Interviewer: What surface does this binder cover?

Designer: A stretch of beta strands, a neighbouring loop and a bit of helix on an (S)-ureidoglycine aminohydrolase cupin domain-containing protein from Chloroflexota. Every structure and effect here is computed rather than measured, with outcomes resting on how a prediction rates the interface.

Interviewer: The target sequence is MSNQDGLIRSIDPHSAVLDSWPITERDILQGTPAASGKVLWQSDNQCLLNGVWSCTPGSFEFDFTWDETIYFINGRVEISDESGHSQIYNGGDYIHITKGTKTVWKVKQKILKVFYIRSDDPVVF

The starting binder, an 84-residue minibinder, is SNLLPALVVTRDVQRVIYDSDDPADHEAAIAAVKKQIEEQKEKLANETDAENREDYAEMVVHLKKLLKKVKAKKKEVKANLAAQ

Computed backbone of the complex, before any changes:
Amino acid sequence: MSNQDGLIRSIDPHSAVLDSWPITERDILQGTPAASGKVLWQSDNQCLLNGVWSCTPGSFEFDFTWDETIYFINGRVEISDESGHSQIYNGGDYIHITKGTKTVWKVKQKILKVFYIRSDDPVVF
Amino acid sequence: SNLLPALVVTRDVQRVIYDSDDPADHEAAIAAVKKQIEEQKEKLANETDAENREDYAEMVVHLKKLLKKVKAKKKEVKANLAAQ
Repeated sequence: MSNQDGLIRSIDPHSAVLDSWPITERDILQGTPAASGKVLWQSDNQCLLNGVWSCTPGSFEFDFTWDETIYFINGRVEISDESGHSQIYNGGDYIHITKGTKTVWKVKQKILKVFYIRSDDPVVF
Repeated sequence: SNLLPALVVTRDVQRVIYDSDDPADHEAAIAAVKKQIEEQKEKLANETDAENREDYAEMVVHLKKLLKKVKAKKKEVKANLAAQ
């Protein structure tokens, strides 16, 4: 259970109830990936935020309009960019995706991740 | 990634299905999907890693479903044009 009212905030990613953050149908490339998430904290100007995200197997495209740092708690995903670079990530991996990166994700095993977003513009989910 | 070309074709063909009523676009999309089916089958035939083989086999099944969708869109659009 998260504590979002105090100066110190927390979520237990393994037991938190995540809200549906559906992937736009036009961006789904294979299968029926279903994403969910929860924001832990967002700055007053809405440009910085962190939280938890989960996604079931499937493939989708995602164009990063913000910088995002990700720690994968568990799961298995292949992430490719438009240059053709491709890498498999698993639980324990810590990555950064820079604003402007156009990606394709193939979730092979359900993902649980924590993330931190830095954006030039307010972020609304 | 050895799946990325097929995923890119999927993206491009889905955009054609959603956004185009031009039969020439549908014909090009059908050809692209057929080509990717054969390329993925070749990757499967040459692959020994079990996880990679599963990925290629799943992709072939997916691409065959995609081919049916674009053929259905082409048929629908041609029928609509003939009724006008």

The first mutant combines L3R, L4V and E51N. Binder Leu3 lies against target Lys106, Leu4 against Ser80, Gly84 and Val104, and Glu51 pairs with Arg76 and Lys108. Is predicted binding worse or better?

Designer: Far worse, with no reliable placement. Lost charge pairing, reduced packing or an arginine beside Lys106 could each contribute.

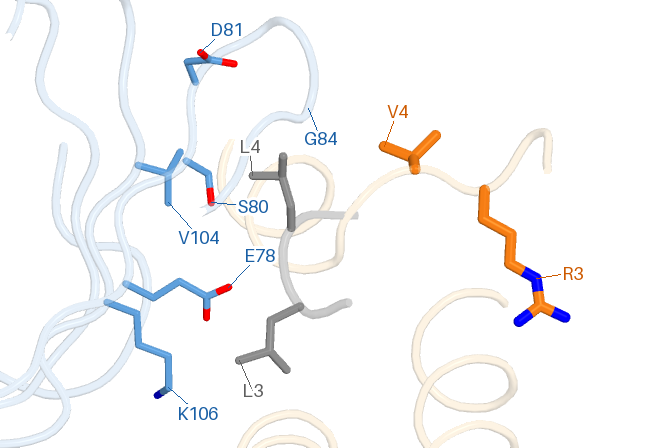
L4V and L3R, overlaid on the earlier pose near target Ser80, Val104 and Lys106, with old side chains gray, new ones orange and target residues blue. These views use one predicted model apiece and draw its polar contacts as dashes; some don't hold up in repeat predictions, and the text doesn't count them.

Interviewer: L4Y and D55Y change that same Leu4 and Asp55, which pairs with target Lys108. Is this a weaker binder in the model?

Designer: Yes, much weaker, and its position is uncertain. Tyrosine may crowd the first site and cannot supply the second's charge.

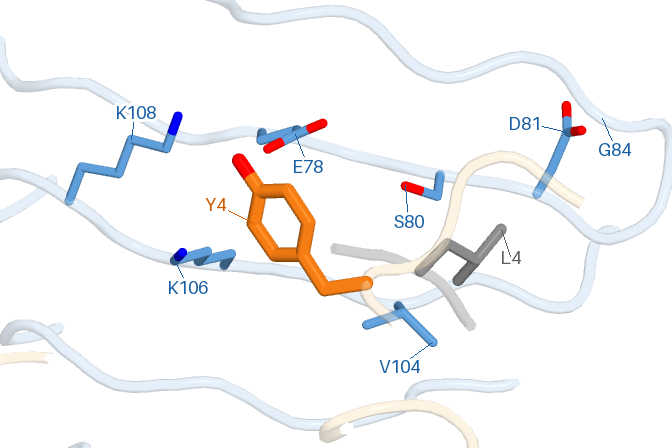
L4Y near target Ser80, Gly84 and Val104.

Interviewer: Take L7Q, T10V and Q14K. Leu7 and Thr10 touch target Leu29, Leu7 also meets Val104, and Gln14 hydrogen-bonds to the Ile28 backbone. How is the computed favourability of binding affected?

Designer: It goes down. Lys14 gains a salt bridge to target Glu25, but the binder shifts, and positions 4 and 7 both leave Val104. Polar glutamine may suit that greasy patch poorly.

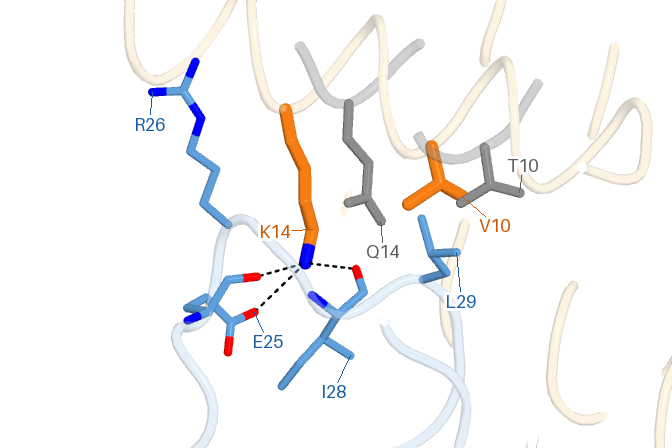
Q14K and T10V beside target Glu25, Arg26, Ile28 and Leu29.

Interviewer: In helix 3, His62 hydrogen-bonds to the backbone of target Leu29 and rests on Gln30. Is predicted binding worse or better with H62T?

Designer: Better, and this becomes the current lead. Threonine hydrogen-bonds to Gln30, which binder Leu7 now reaches too. That closer engagement of the loop may explain it.

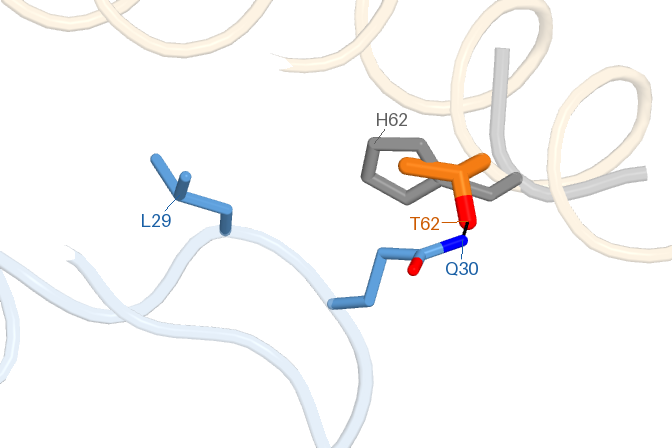
H62T beside target Leu29 and Gln30.

Interviewer: Do L3F, D55T and M59L weaken modelled binding? Leu3 touches target Lys106, Asp55 pairs with Lys108 while sitting near Glu78, and Met59 grazes Gln30.

Designer: Yes, greatly, leaving no dependable pose. Losing the aspartate's charge is one possible cause, but the three changes cannot be separated.

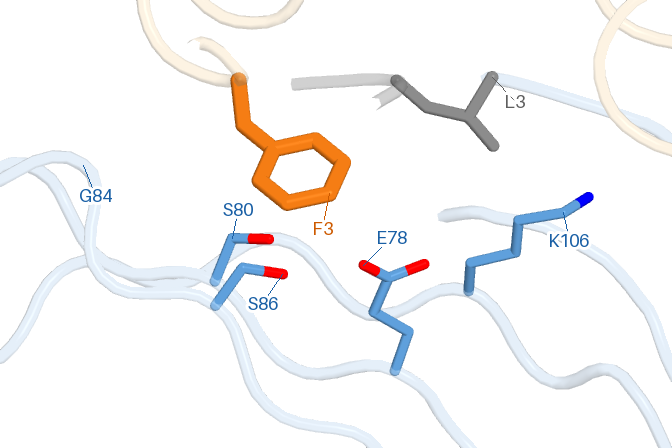
L3F, overlaid on the earlier pose near target Glu78, Ser80 and Lys106.

Interviewer: Q14N shortens the side chain bonded to the target's Ile28 backbone. What happens to computed favourability?

Designer: It falls. The bond survives, but Leu4 loses target Val104 and Leu7 loses Gln30. Perhaps the shorter reach tugs helix 1 out of place in this setting.

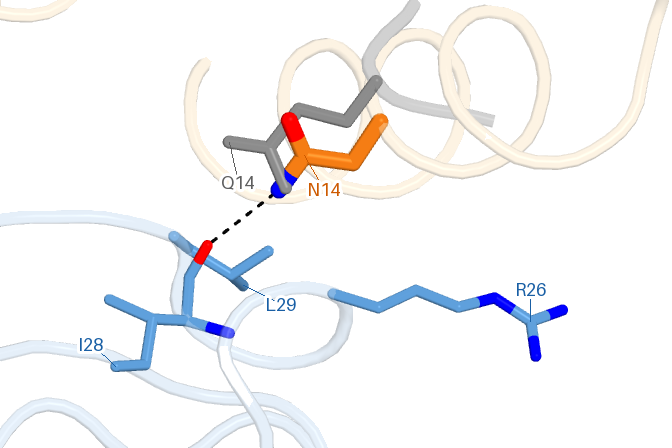
Q14N near target Arg26, Ile28 and Leu29.

Interviewer: Arg15 forms a salt bridge with target Glu61, and Met59 skims Gln30. Is predicted binding worse or better with R15Q and M59Q?

Designer: Far worse; the model cannot place the binder with confidence. The missing bridge or the more polar residue 59 might be responsible.

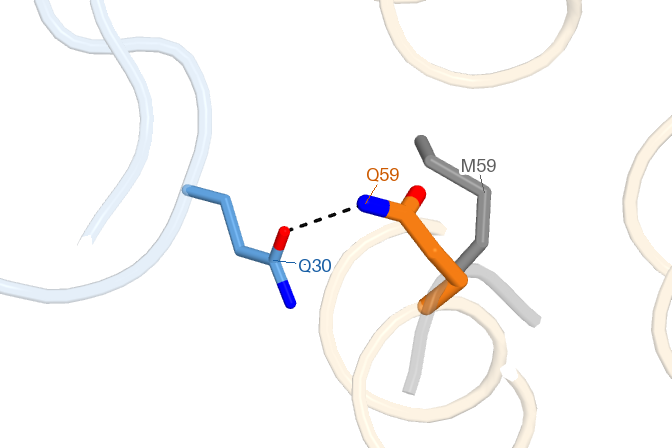
M59Q beside target Gln30.

Interviewer: Does R15H alone, replacing that partner of Glu61, make a weaker binder in the prediction?

Designer: Not weaker, just about equivalent, so the current lead stays. Histidine hydrogen-bonds to Glu61, suggesting a full salt bridge is dispensable there.

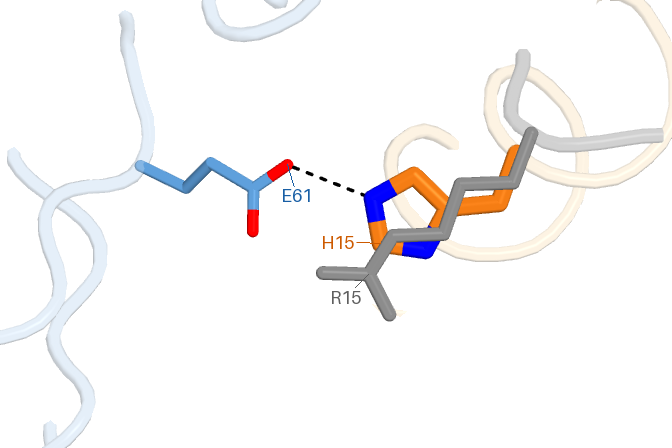
R15H beside target Glu61.

Interviewer: L3I and T10V alter residues resting on target Lys106 and Leu29, respectively. How does computed favourability respond?

Designer: It goes up, and both enter the current lead. Each keeps its partner, and binder Arg11 regains contact with Leu29. Valine swaps threonine's hydroxyl for a methyl, plausibly a better match for leucine, though Ile3 could contribute.

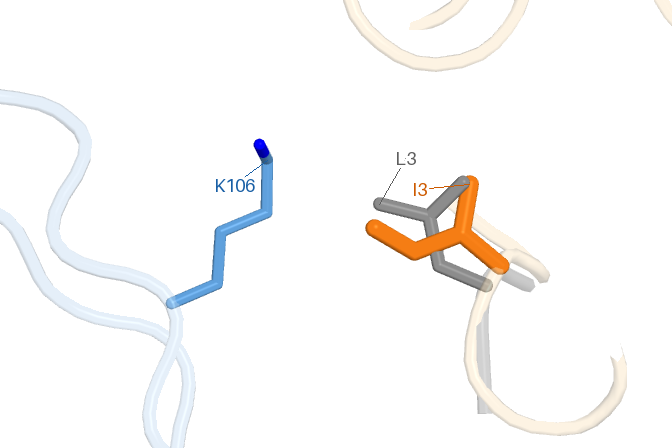
L3I beside target Lys106.

Interviewer: Is predicted binding worse or better with I3L, E51Y and D55I? Ile3 touches target Lys106, Glu51 pairs with Arg76 and Lys108, and Asp55 with Lys108.

Designer: Much worse, with no trustworthy arrangement. Removing two acids from opposite a positive patch is the likely cause.

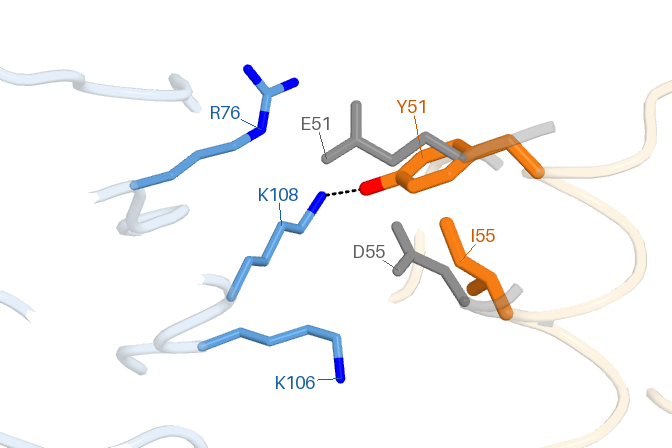
E51Y and D55I near target Arg76, Lys106 and Lys108.

Interviewer: Val10 sits against target Leu29. I wonder whether V10L weakens modelled binding.

Designer: It does. Leu10 still touches Leu29, but binder Leu7 loses both Leu29 and Gln30. The longer side chain seems to displace its neighbour.

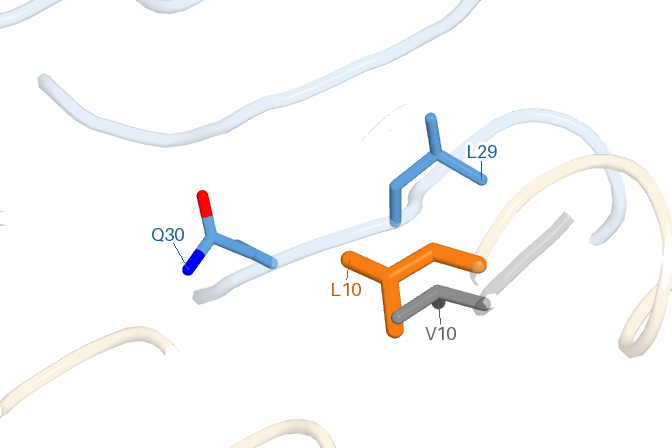
V10L beside target Leu29 and Gln30.

Interviewer: Arg11 lies along target Leu29 and Glu61. How does R11L affect computed favourability?

Designer: It drops sharply, and no convincing pose remains. Arginine offers a carbon stem for Leu29 and a charged tip near Glu61; leucine presumably serves only the first purpose.

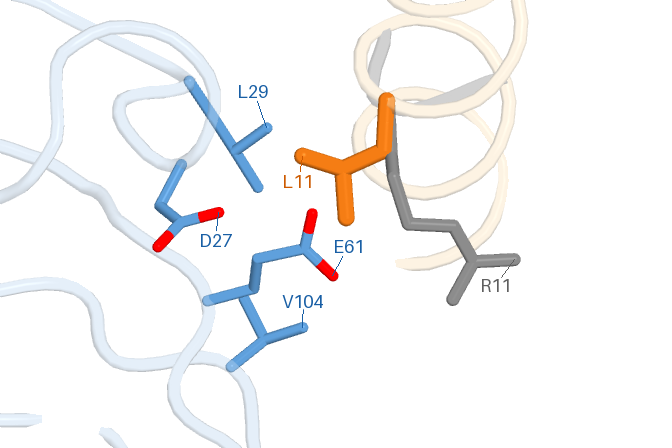
R11L, overlaid on the earlier pose near target Asp27, Leu29, Glu61 and Val104.

Interviewer: Arg15 pairs with target Glu61, and Thr62 hydrogen-bonds to Gln30. Is predicted binding worse or better with R15H and T62W?

Designer: Worse. His15 bonds to Glu61, while Trp62 covers target Leu29, Gln30 and Gly31 and bonds to the Leu29 backbone. However, Glu51 loses its bridge to Arg76, which may offset that coverage.

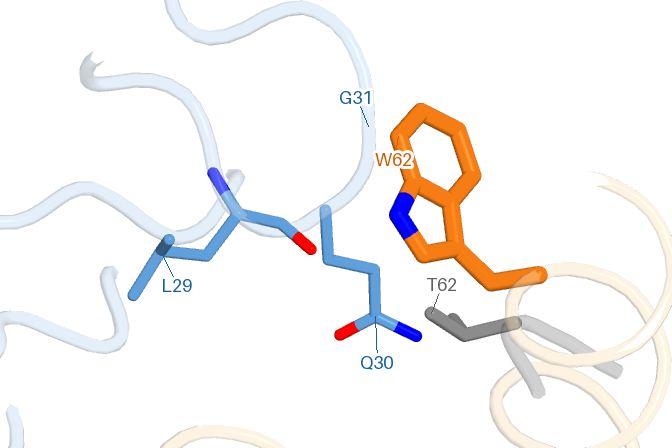
T62W beside target Leu29, Gln30 and Gly31.

Interviewer: Does E51Y by itself, replacing the partner of target Arg76 and Lys108, give a weaker binder in the model?

Designer: Yes, far weaker. Tyrosine finds no lasting contact. This isolates position 51 and suggests that its negative charge matters.

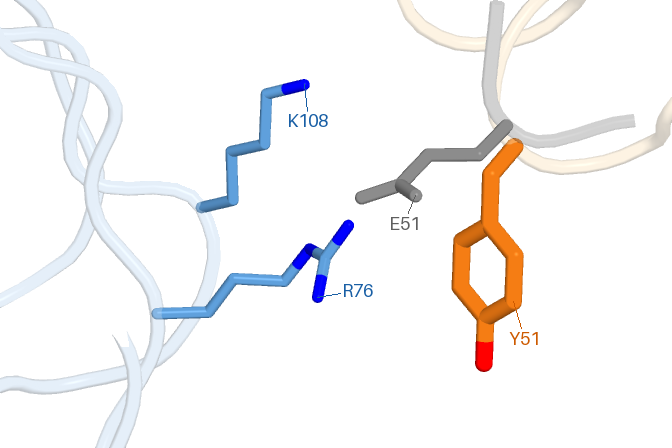
E51Y near target Arg76 and Lys108.

Interviewer: I3L alone restores leucine where isoleucine touches target Lys106. What does computed favourability do?

Designer: It is essentially unaffected, and the current lead keeps Ile3. Leucine makes the same contact, so the earlier paired gain probably owes more to T10V.

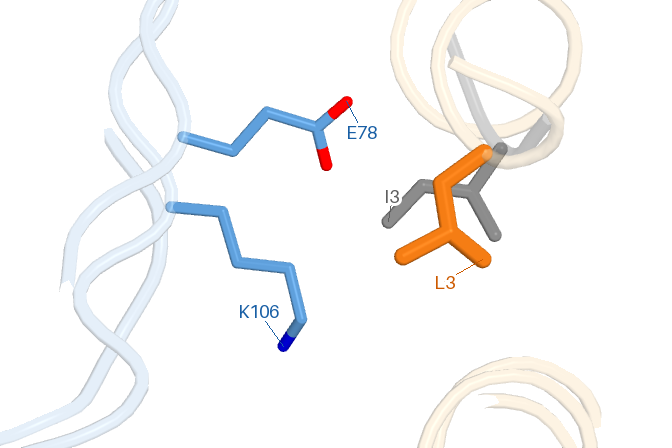
I3L near target Glu78 and Lys106.

Interviewer: Consider V8L, Q14N and T62W. Val8 has no stable contact, Gln14 bonds to the target's Ile28 backbone, and Thr62 to Gln30. Is predicted binding worse or better?

Designer: Better, and all three join the current lead. Leu8 brushes target Val104, Asn14 bonds to the backbones of Arg26 and Ile28, and Trp62 again spreads across Leu29 to Gly31. Binder Ser1 also bonds to Glu78. Since Q14N and T62W each appear in poorer mutants, the benefit seems to depend on context, and no single change earns the credit.

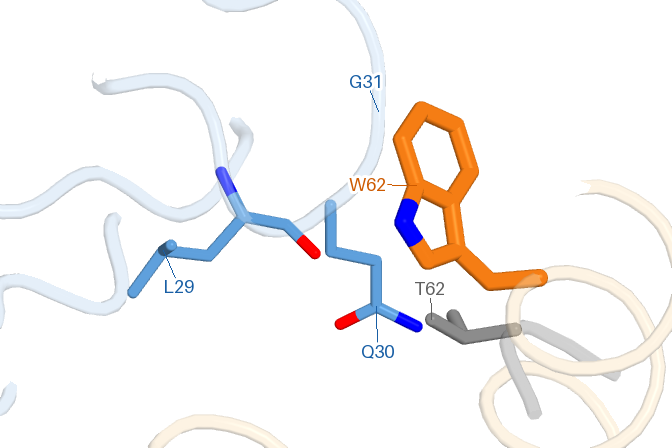
T62W near target Leu29, Gln30 and Gly31.

Interviewer: Tyr18 rests on target Glu25 and Arg26. Does Y18R weaken predicted binding?

Designer: Yes. Arg18 puts a positive charge beside Arg26, and Asn14 loses both backbone bonds. Repulsion probably unsettles this end of helix 1.

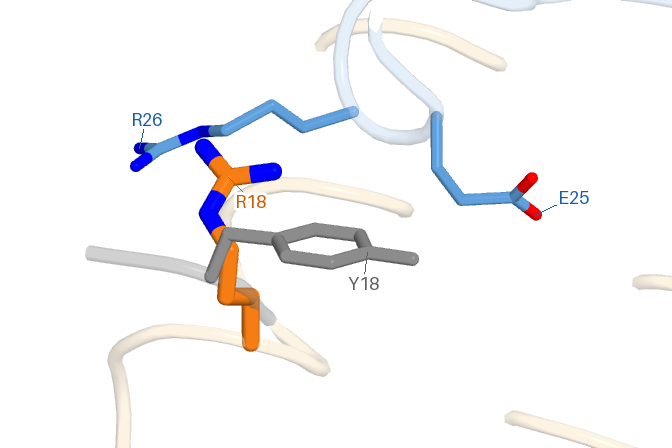
Y18R beside target Glu25 and Arg26.

Interviewer: How is computed favourability affected by N2W, N14T and Y18W? Asn2 grazes target Lys106, Asn14 bonds to the Arg26 and Ile28 backbones, and Tyr18 covers Glu25 and Arg26.

Designer: It falls steeply. Trp18 keeps both partners, but neither Trp2 nor Thr14 holds a contact, and binder Asp55 loses its bridge, by now with target Lys106. Threonine may be too short to reach the backbone, though its effect is not isolated.

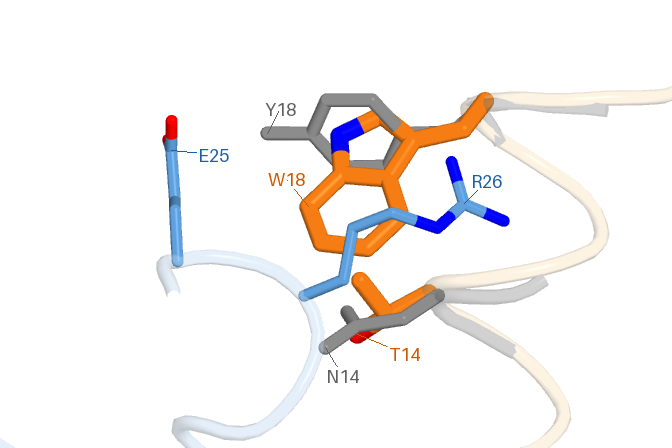
Y18W and N14T near target Glu25 and Arg26, with the old binder overlaid on the new pose.

Interviewer: Which design comes out best overall?

Designer: The one carrying L3I, V8L, T10V, Q14N and H62W. It is predicted to bind far better than the start, with a confidently modelled interface. Its sequence is SNILPALLVVRDVNRVIYDSDDPADHEAAIAAVKKQIEEQKEKLANETDAENREDYAEMVVWLKKLLKKVKAKKKEVKANLAAQ

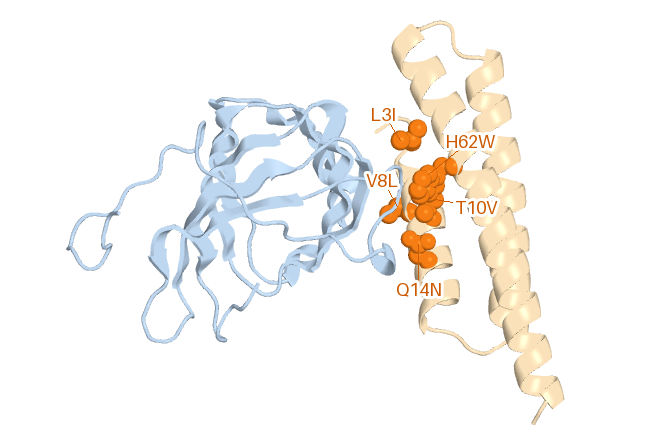
The final complex, with the target pale blue, the binder pale orange and side chains that differ from the start as orange spheres.

Interviewer: What does this target want from a binder?

Designer: The predictions favour nonpolar packing flanked by matched charges. On the binder, that means leucines at 4 and 7 against target Val104, compact valine at 10 against Leu29, and either isoleucine or leucine at 3. Arg11 spans target Leu29 and Glu61, while position 15 accepts arginine or histidine as Glu61's partner.

An amide at binder position 14 holds the target's backbone, and Tyr18 covers Glu25 and Arg26. Position 62 engages the loop around Gln30, with threonine or, alongside Leu8 and Asn14, tryptophan. Glu51 should stay acidic opposite the target's basic patch, and probably Asp55 too, although it only ever changes in combination.

The predictions argue against tyrosine at 51, leucine at 10 or 11, and a positive charge at 18.